Mutating a nanobody against a phage tail assembly protein

The target, a phage tail assembly protein from Pseudomonadota: MGSSVHPLVKAIKAHGEEVNEVTLRRPTPKEVKQIGRMPYLLDDDNKPTPNMGVISDYLVLCLGIPESSVDQLELLDLNKLTWAVIGFFLNAESTASTS

The starting nanobody, numbered sequentially rather than by an antibody scheme: QVQLQESGGGLVQAGGSLRLSCAASGTTSGIYSMGWYRQAPGKEREFVATIYSTGKIYYADSVKGRFTISRDNAKNTVYLQMNSLKPEDTAVYYCAVAILGRHITQYWGQGTQVTVSS

Computed backbone of the complex, before any changes:
Amino acid sequence: MGSSVHPLVKAIKAHGEEVNEVTLRRPTPKEVKQIGRMPYLLDDDNKPTPNMGVISDYLVLCLGIPESSVDQLELLDLNKLTWAVIGFFLNAESTASTS
Amino acid sequence: QVQLQESGGGLVQAGGSLRLSCAASGTTSGIYSMGWYRQAPGKEREFVATIYSTGKIYYADSVKGRFTISRDNAKNTVYLQMNSLKPEDTAVYYCAVAILGRHITQYWGQGTQVTVSS
């Protein structure tokens, strides 16, 4: 429900096993309020840039994997997932569940 | 501040059962996951089981079919029912609770010894 599968460039270890893909879900408004910070910041031109101080927390939450698993992501996977999370806030295509 | 109170460890013969409990108290708003890890002497701490606030449950392959994780949300307590215990299950078992806040913070219990005699 509002989730997508992301194949990984390199397998990571999560929950005691190697996985070659992760499933990214949308955060709920309650979860976003608890973090209290958006996964992006606006630069001087009002363009979104990743809020790297909080992105790991969003990935732990949205991928449903421990922080130690997020730390194993190749940079290409990390970058793609980072922008996918930001897209949940900025992409008008969000069509999924209404609750 | 979150405090974790573990109980239920002990000595048991192979084939026996134990039930571990871990109660979380303090600032427990935002519990995101509750679970168990274990560490045998001379080995790295390893994952055993986790239950997420979404209801999703994961087990390590070595315990699937023998261990069952569950939680009581009213008591903020996670349980690990350990059946068909083997000597290789001997370890200190640690409760792990992750809290969602400004950052996701993981808290650890002090550990409870489980010893399975052959």

All structures and effects on binding described here are computed, not measured.

What does G30A+L100Q do to the starting design? The calculation disfavors this mutant. In CDR1, alanine 30 only grazes target Q34, as glycine did. In CDR3, L100 lies against the target's helical E31, Q34 and I35, whereas glutamine keeps only Q34, and binder H103 loses its hydrogen bond to target R37. The lost nonpolar contact may be the cost, though the two mutations are not separated.

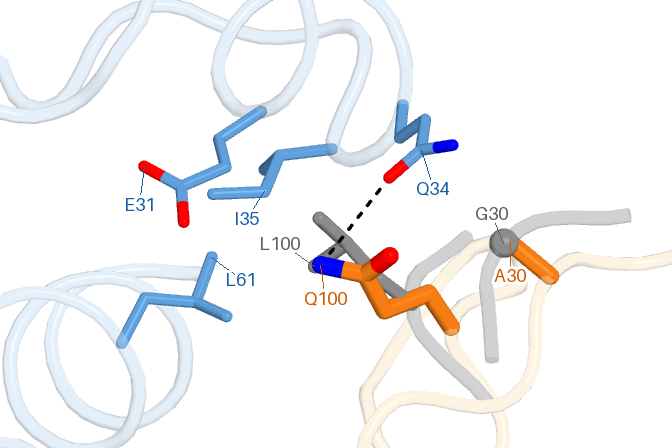
G30A+L100Q near target E31, Q34 and I35, with old side chains gray, new ones orange and target residues blue. In every panel, a dashed line is a polar contact in that particular model; the text goes by what most predictions agree on, which may be fewer bonds.

How does Y52D in CDR2 fare? It is strongly disfavored. Y52 rests against H15 in a target loop and hydrogen-bonds to it, while the mutant has no reliable predicted placement. Short, charged aspartate probably cannot replace the ring's reach and surface.

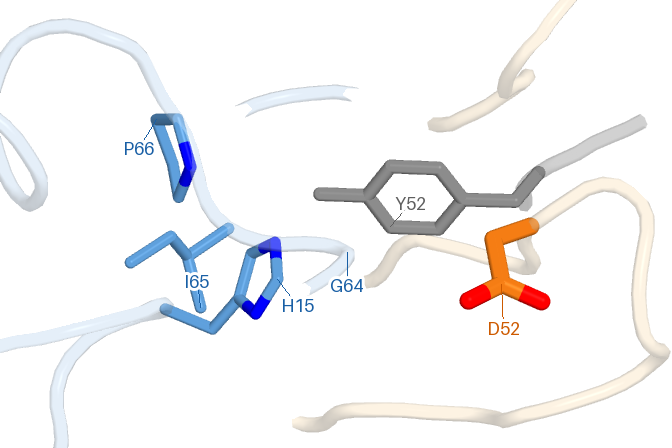
Y52D beside target H15, G64, I65 and P66.

What about Y52R+R102Y? The calculation strongly disfavors the pair and finds no dependable binding arrangement. R102 in CDR3 touches target R37 and bonds to it through the backbone, despite their like charges. Tyrosine there would remove that repulsion, but the mutant also gives up the Y52 ring at target H15.

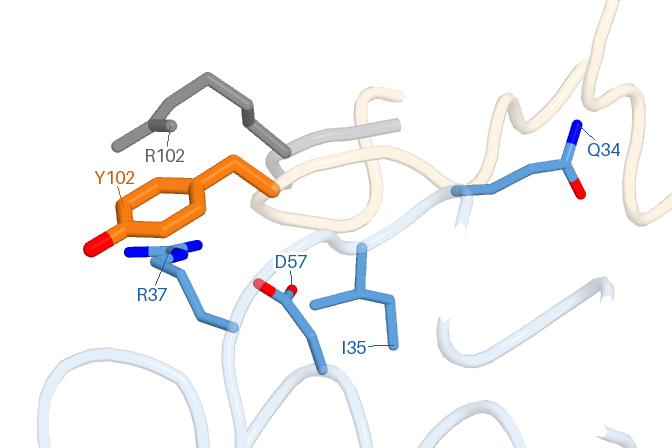
R102Y laid onto the earlier design's pose, near target R37 and D57.

What happens with Y52S+G101M? This mutant is heavily disfavored, and its position on the target is uncertain. Serine keeps a hydroxyl but probably lacks the reach to use it at target H15. Methionine adds bulk where CDR3's G101 skims target Q34 and I35, so either mutation could be responsible.

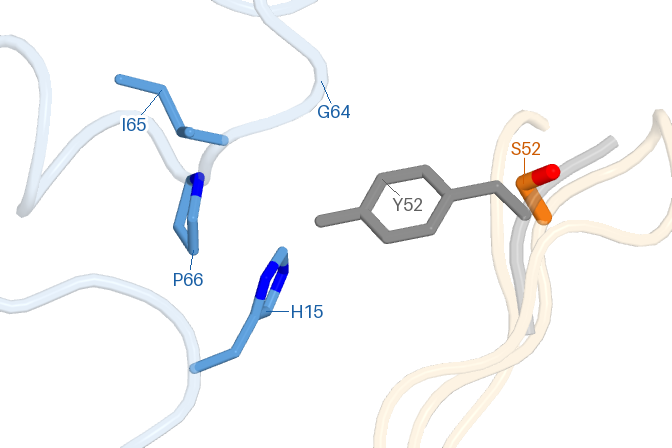
Y52S beside target H15, G64 and I65.

How is Y32R in CDR1 judged? It is strongly disfavored. Y32 lies against target L61 and hydrogen-bonds to the backbone of target V60, while the mutant yields no trustworthy complex. A charged group may be poorly suited to this nonpolar stretch of helix.

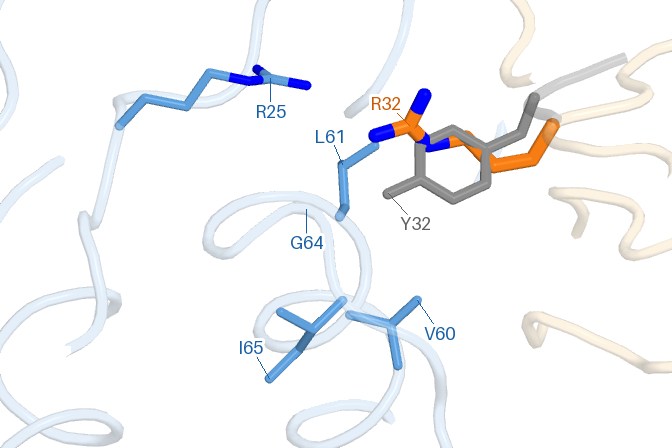
Y32R near target V60 and L61.

And L100R? The calculation comes down heavily against it and cannot settle on a placement. Arginine might seem a partner for target E31, but it replaces a leucine that also covers Q34 and I35. This site probably needs nonpolar contact more than a complementary charge.

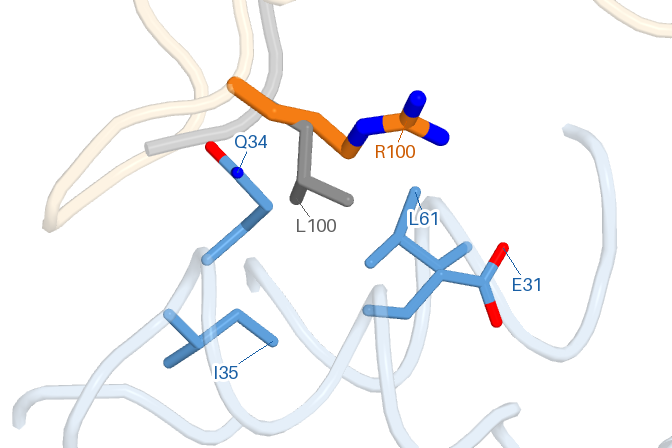
L100R among target E31, Q34, I35 and L61.

What does Y32L bring? It is favored and becomes the current lead. Leucine gives up the tyrosine's hydrogen bond and only brushes target V60 and L61, while binder Y52 gains a hydrogen bond to the backbone of target G64. A smaller nonpolar residue may let the neighboring loops settle better, though its own contacts do not explain the gain.

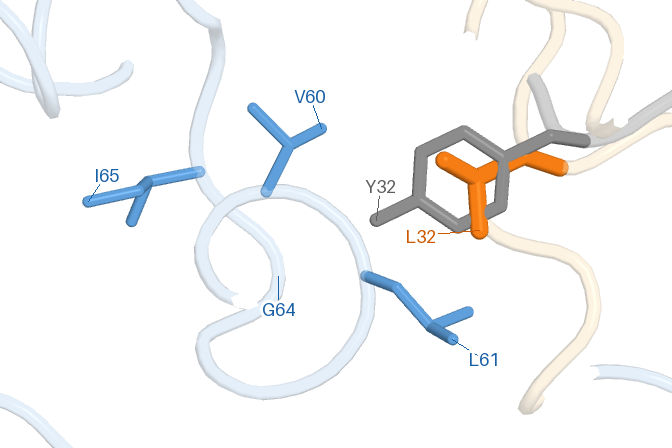
Y32L beside target V60 and L61.

With L32 in place, how does S29D+I104Q compare? The calculation favors it, and both mutations carry forward. In CDR1, S29 grazes target Q34, whereas D29 forms a salt bridge with target K30 and a backbone hydrogen bond to Q34. In CDR3, Q104 gives up isoleucine's contacts with target D57 and lightly meets V60 and E67. Binder L32, T50 and Y52 gain contacts with target V60, H15 and I65, respectively, although Y52 loses its bond to G64. Neither mutation can be credited alone.

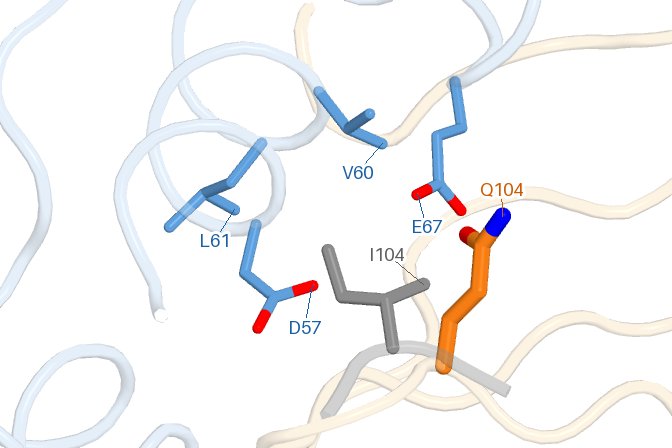
I104Q near target D57, V60 and E67.

What follows from adding G30S+L100I? This mutant is favored and takes over as the current lead. S30 makes a backbone hydrogen bond to target Q34, which glycine scarcely reached. I100 keeps everything leucine has in the preceding design: contacts with target E31, Q34, I35 and L61, and a backbone bond to Q34. Binder Q104 settles against target E67, while D29 trades its salt bridge and backbone bond for simple contact with Q34. That salt bridge therefore seems dispensable.

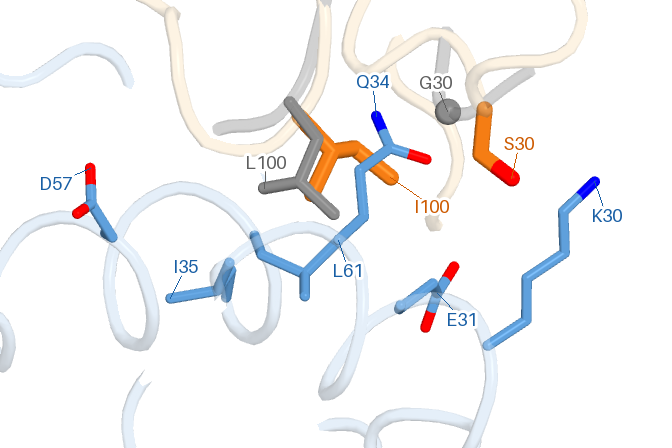
G30S+L100I near target K30, E31, Q34 and I35.

How does S30R+G101N measure against the current lead? It is strongly disfavored. R30 touches target Q34 but lacks serine's backbone bond, and N101 grazes Q34 instead of I35 and D57. Binder D29 regains a backbone bond to Q34, but I100 loses its own, along with its contact with target E31. The larger side chains may push the two loops out of register.

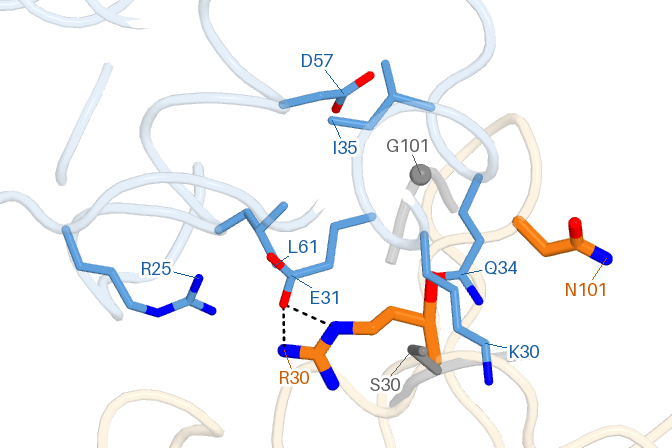
S30R+G101N near target K30, Q34, I35 and D57.

What is the effect of T50Y+T54Y in CDR2? The calculation strongly disfavors it. The tyrosines touch the same target residues as the threonines, H15 from position 50 and R25 from position 54. Despite some gains elsewhere, binder Y52 no longer rests against H15, S53 loses its hydrogen bond to R25, and Q104 loses contact with target E67. The added rings may displace useful neighbors.

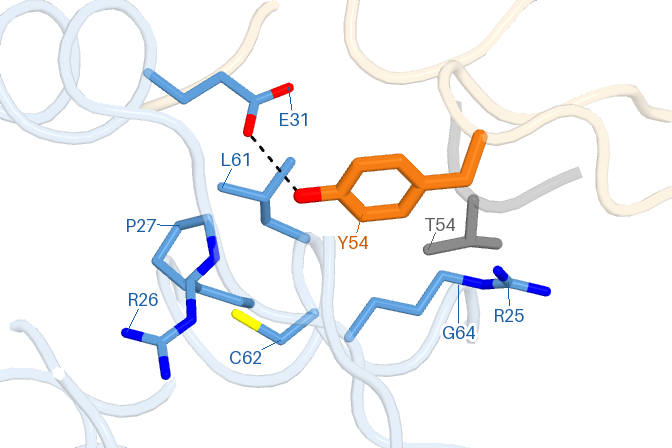
T54Y near target R25, R26 and P27.

Where does S30Q+Y52L land? It is heavily disfavored, with no credible placement. In the current lead, S30 bonds to target Q34, and Y52 bonds to H15 while lying against H15, G64 and I65. Leucine is nonpolar but has neither ring nor hydroxyl. Its loss of these features fits the other results at position 52, although Q30 may contribute.

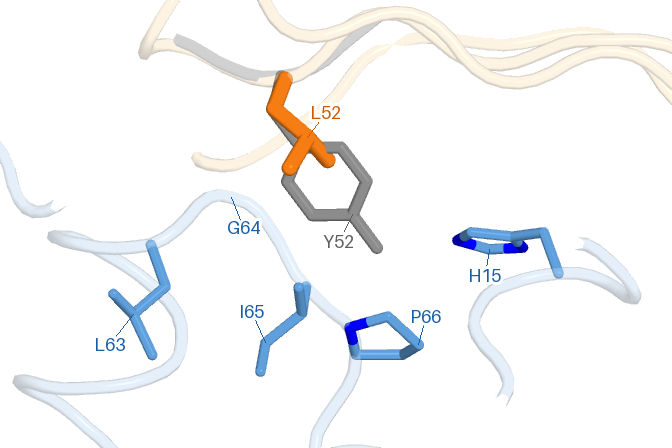
Y52L laid onto the earlier design's pose, near target H15, G64 and I65.

What about S53Y in CDR2? The calculation is strongly against it. Serine hydrogen-bonds to R25 on a target strand, whereas tyrosine loses that bond and only skims target E31. Binder Y52 also stops resting against target H15, outweighing, it seems, a new bond from binder S30 to target Q34. A small polar side chain appears to fit best here.

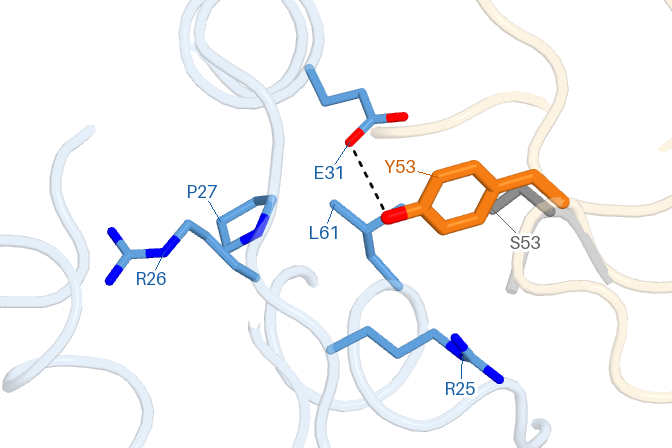
S53Y near target R25 and E31.

How does Y58S+G101T perform? It is strongly disfavored, and the modelled complex is unreliable. Y58 in CDR2 spans target A14, H15 and E17 and hydrogen-bonds to the backbone of G64. Serine is probably too short to do either, while threonine may crowd the spot where G101 approaches target I35 and D57.

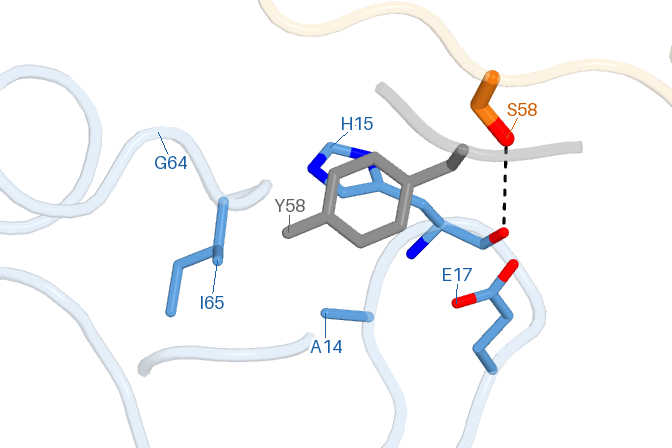
Y58S beside target A14, H15, E17 and G64.

What happens with D29F+Y58E? The calculation heavily disfavors this mutant and leaves its docking unresolved. Phenylalanine adds bulk where D29 meets target Q34, and glutamate replaces the Y58 ring with a negative charge near target E17. Losing the ring is a plausible cause, but Y58 is never mutated alone.

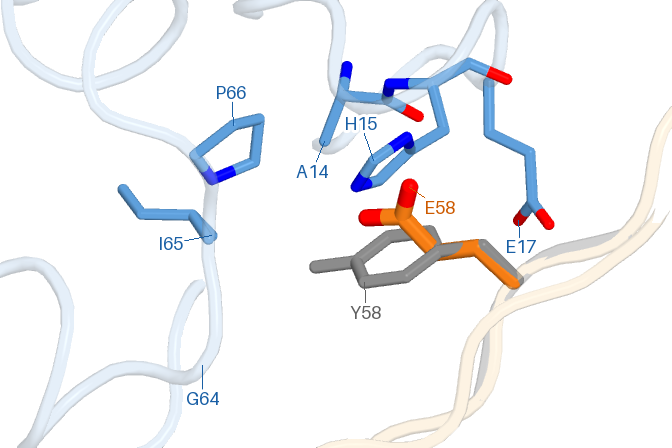
Y58E laid onto the earlier design's pose, near target A14, H15 and E17.

What does S30A do? The calculation neither favors nor disfavors it, so the current lead keeps S30. Alanine makes the same backbone hydrogen bond to target Q34, suggesting that the serine hydroxyl is unnecessary. This also points to L100Q as the likelier liability in G30A+L100Q, though the backgrounds differ.

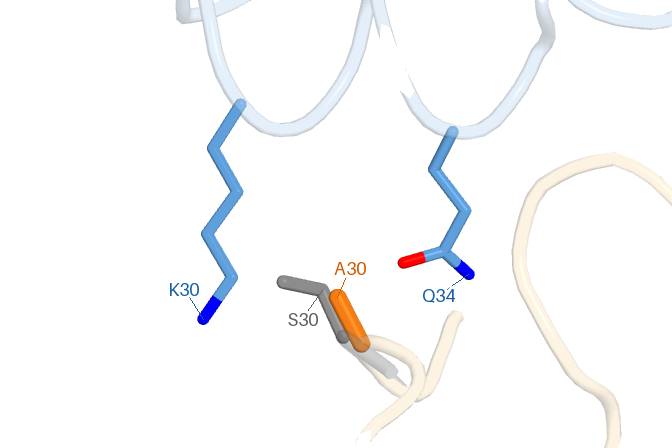
S30A beside target K30 and Q34.

The best design overall carries S29D+G30S+Y32L+L100I+I104Q. The calculation strongly favors it over the start, and its interface is predicted with confidence.

Its sequence: QVQLQESGGGLVQAGGSLRLSCAASGTTDSILSMGWYRQAPGKEREFVATIYSTGKIYYADSVKGRFTISRDNAKNTVYLQMNSLKPEDTAVYYCAVAIIGRHQTQYWGQGTQVTVSS

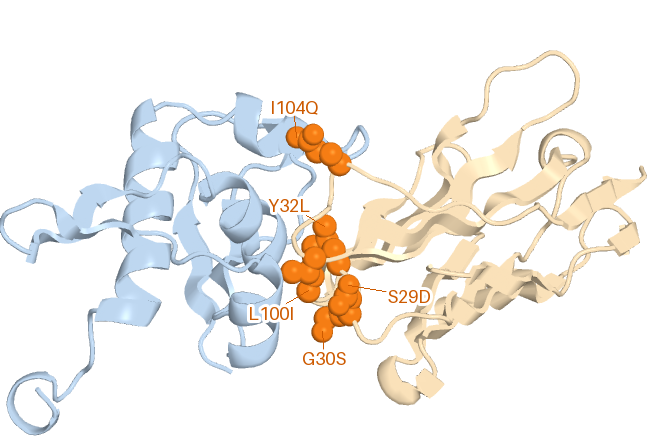
The whole final complex, with the target pale blue, the binder pale orange and side chains that differ from the start as orange spheres.

The predictions favor a binder that covers the target's H15 loop and the neighboring G64 and I65 with tyrosines at positions 52 and 58, each offering a ring and a hydrogen bond. Binder F47 and T50 add contact with H15, while small polar S53 and T54 meet target R25. Against the target's helices, the predictions favor aliphatic side chains: leucine at 32 for V60 and L61, and isoleucine at 100 for E31, Q34, I35 and L61. Target Q34 takes backbone hydrogen bonds from binder positions 100 and 30, the latter suiting serine or alanine. Polar binder H103 and Q104 both hydrogen-bond to target E67, and H103 also bonds to D57.

The predictions argue against replacing binder Y52, placing arginine at 32 or 100, or putting a bulky ring at 53. With less certainty, since these mutations come only in pairs, they also argue against replacing Y58, enlarging G101, putting long side chains at 30, and adding tyrosines at 50 and 54.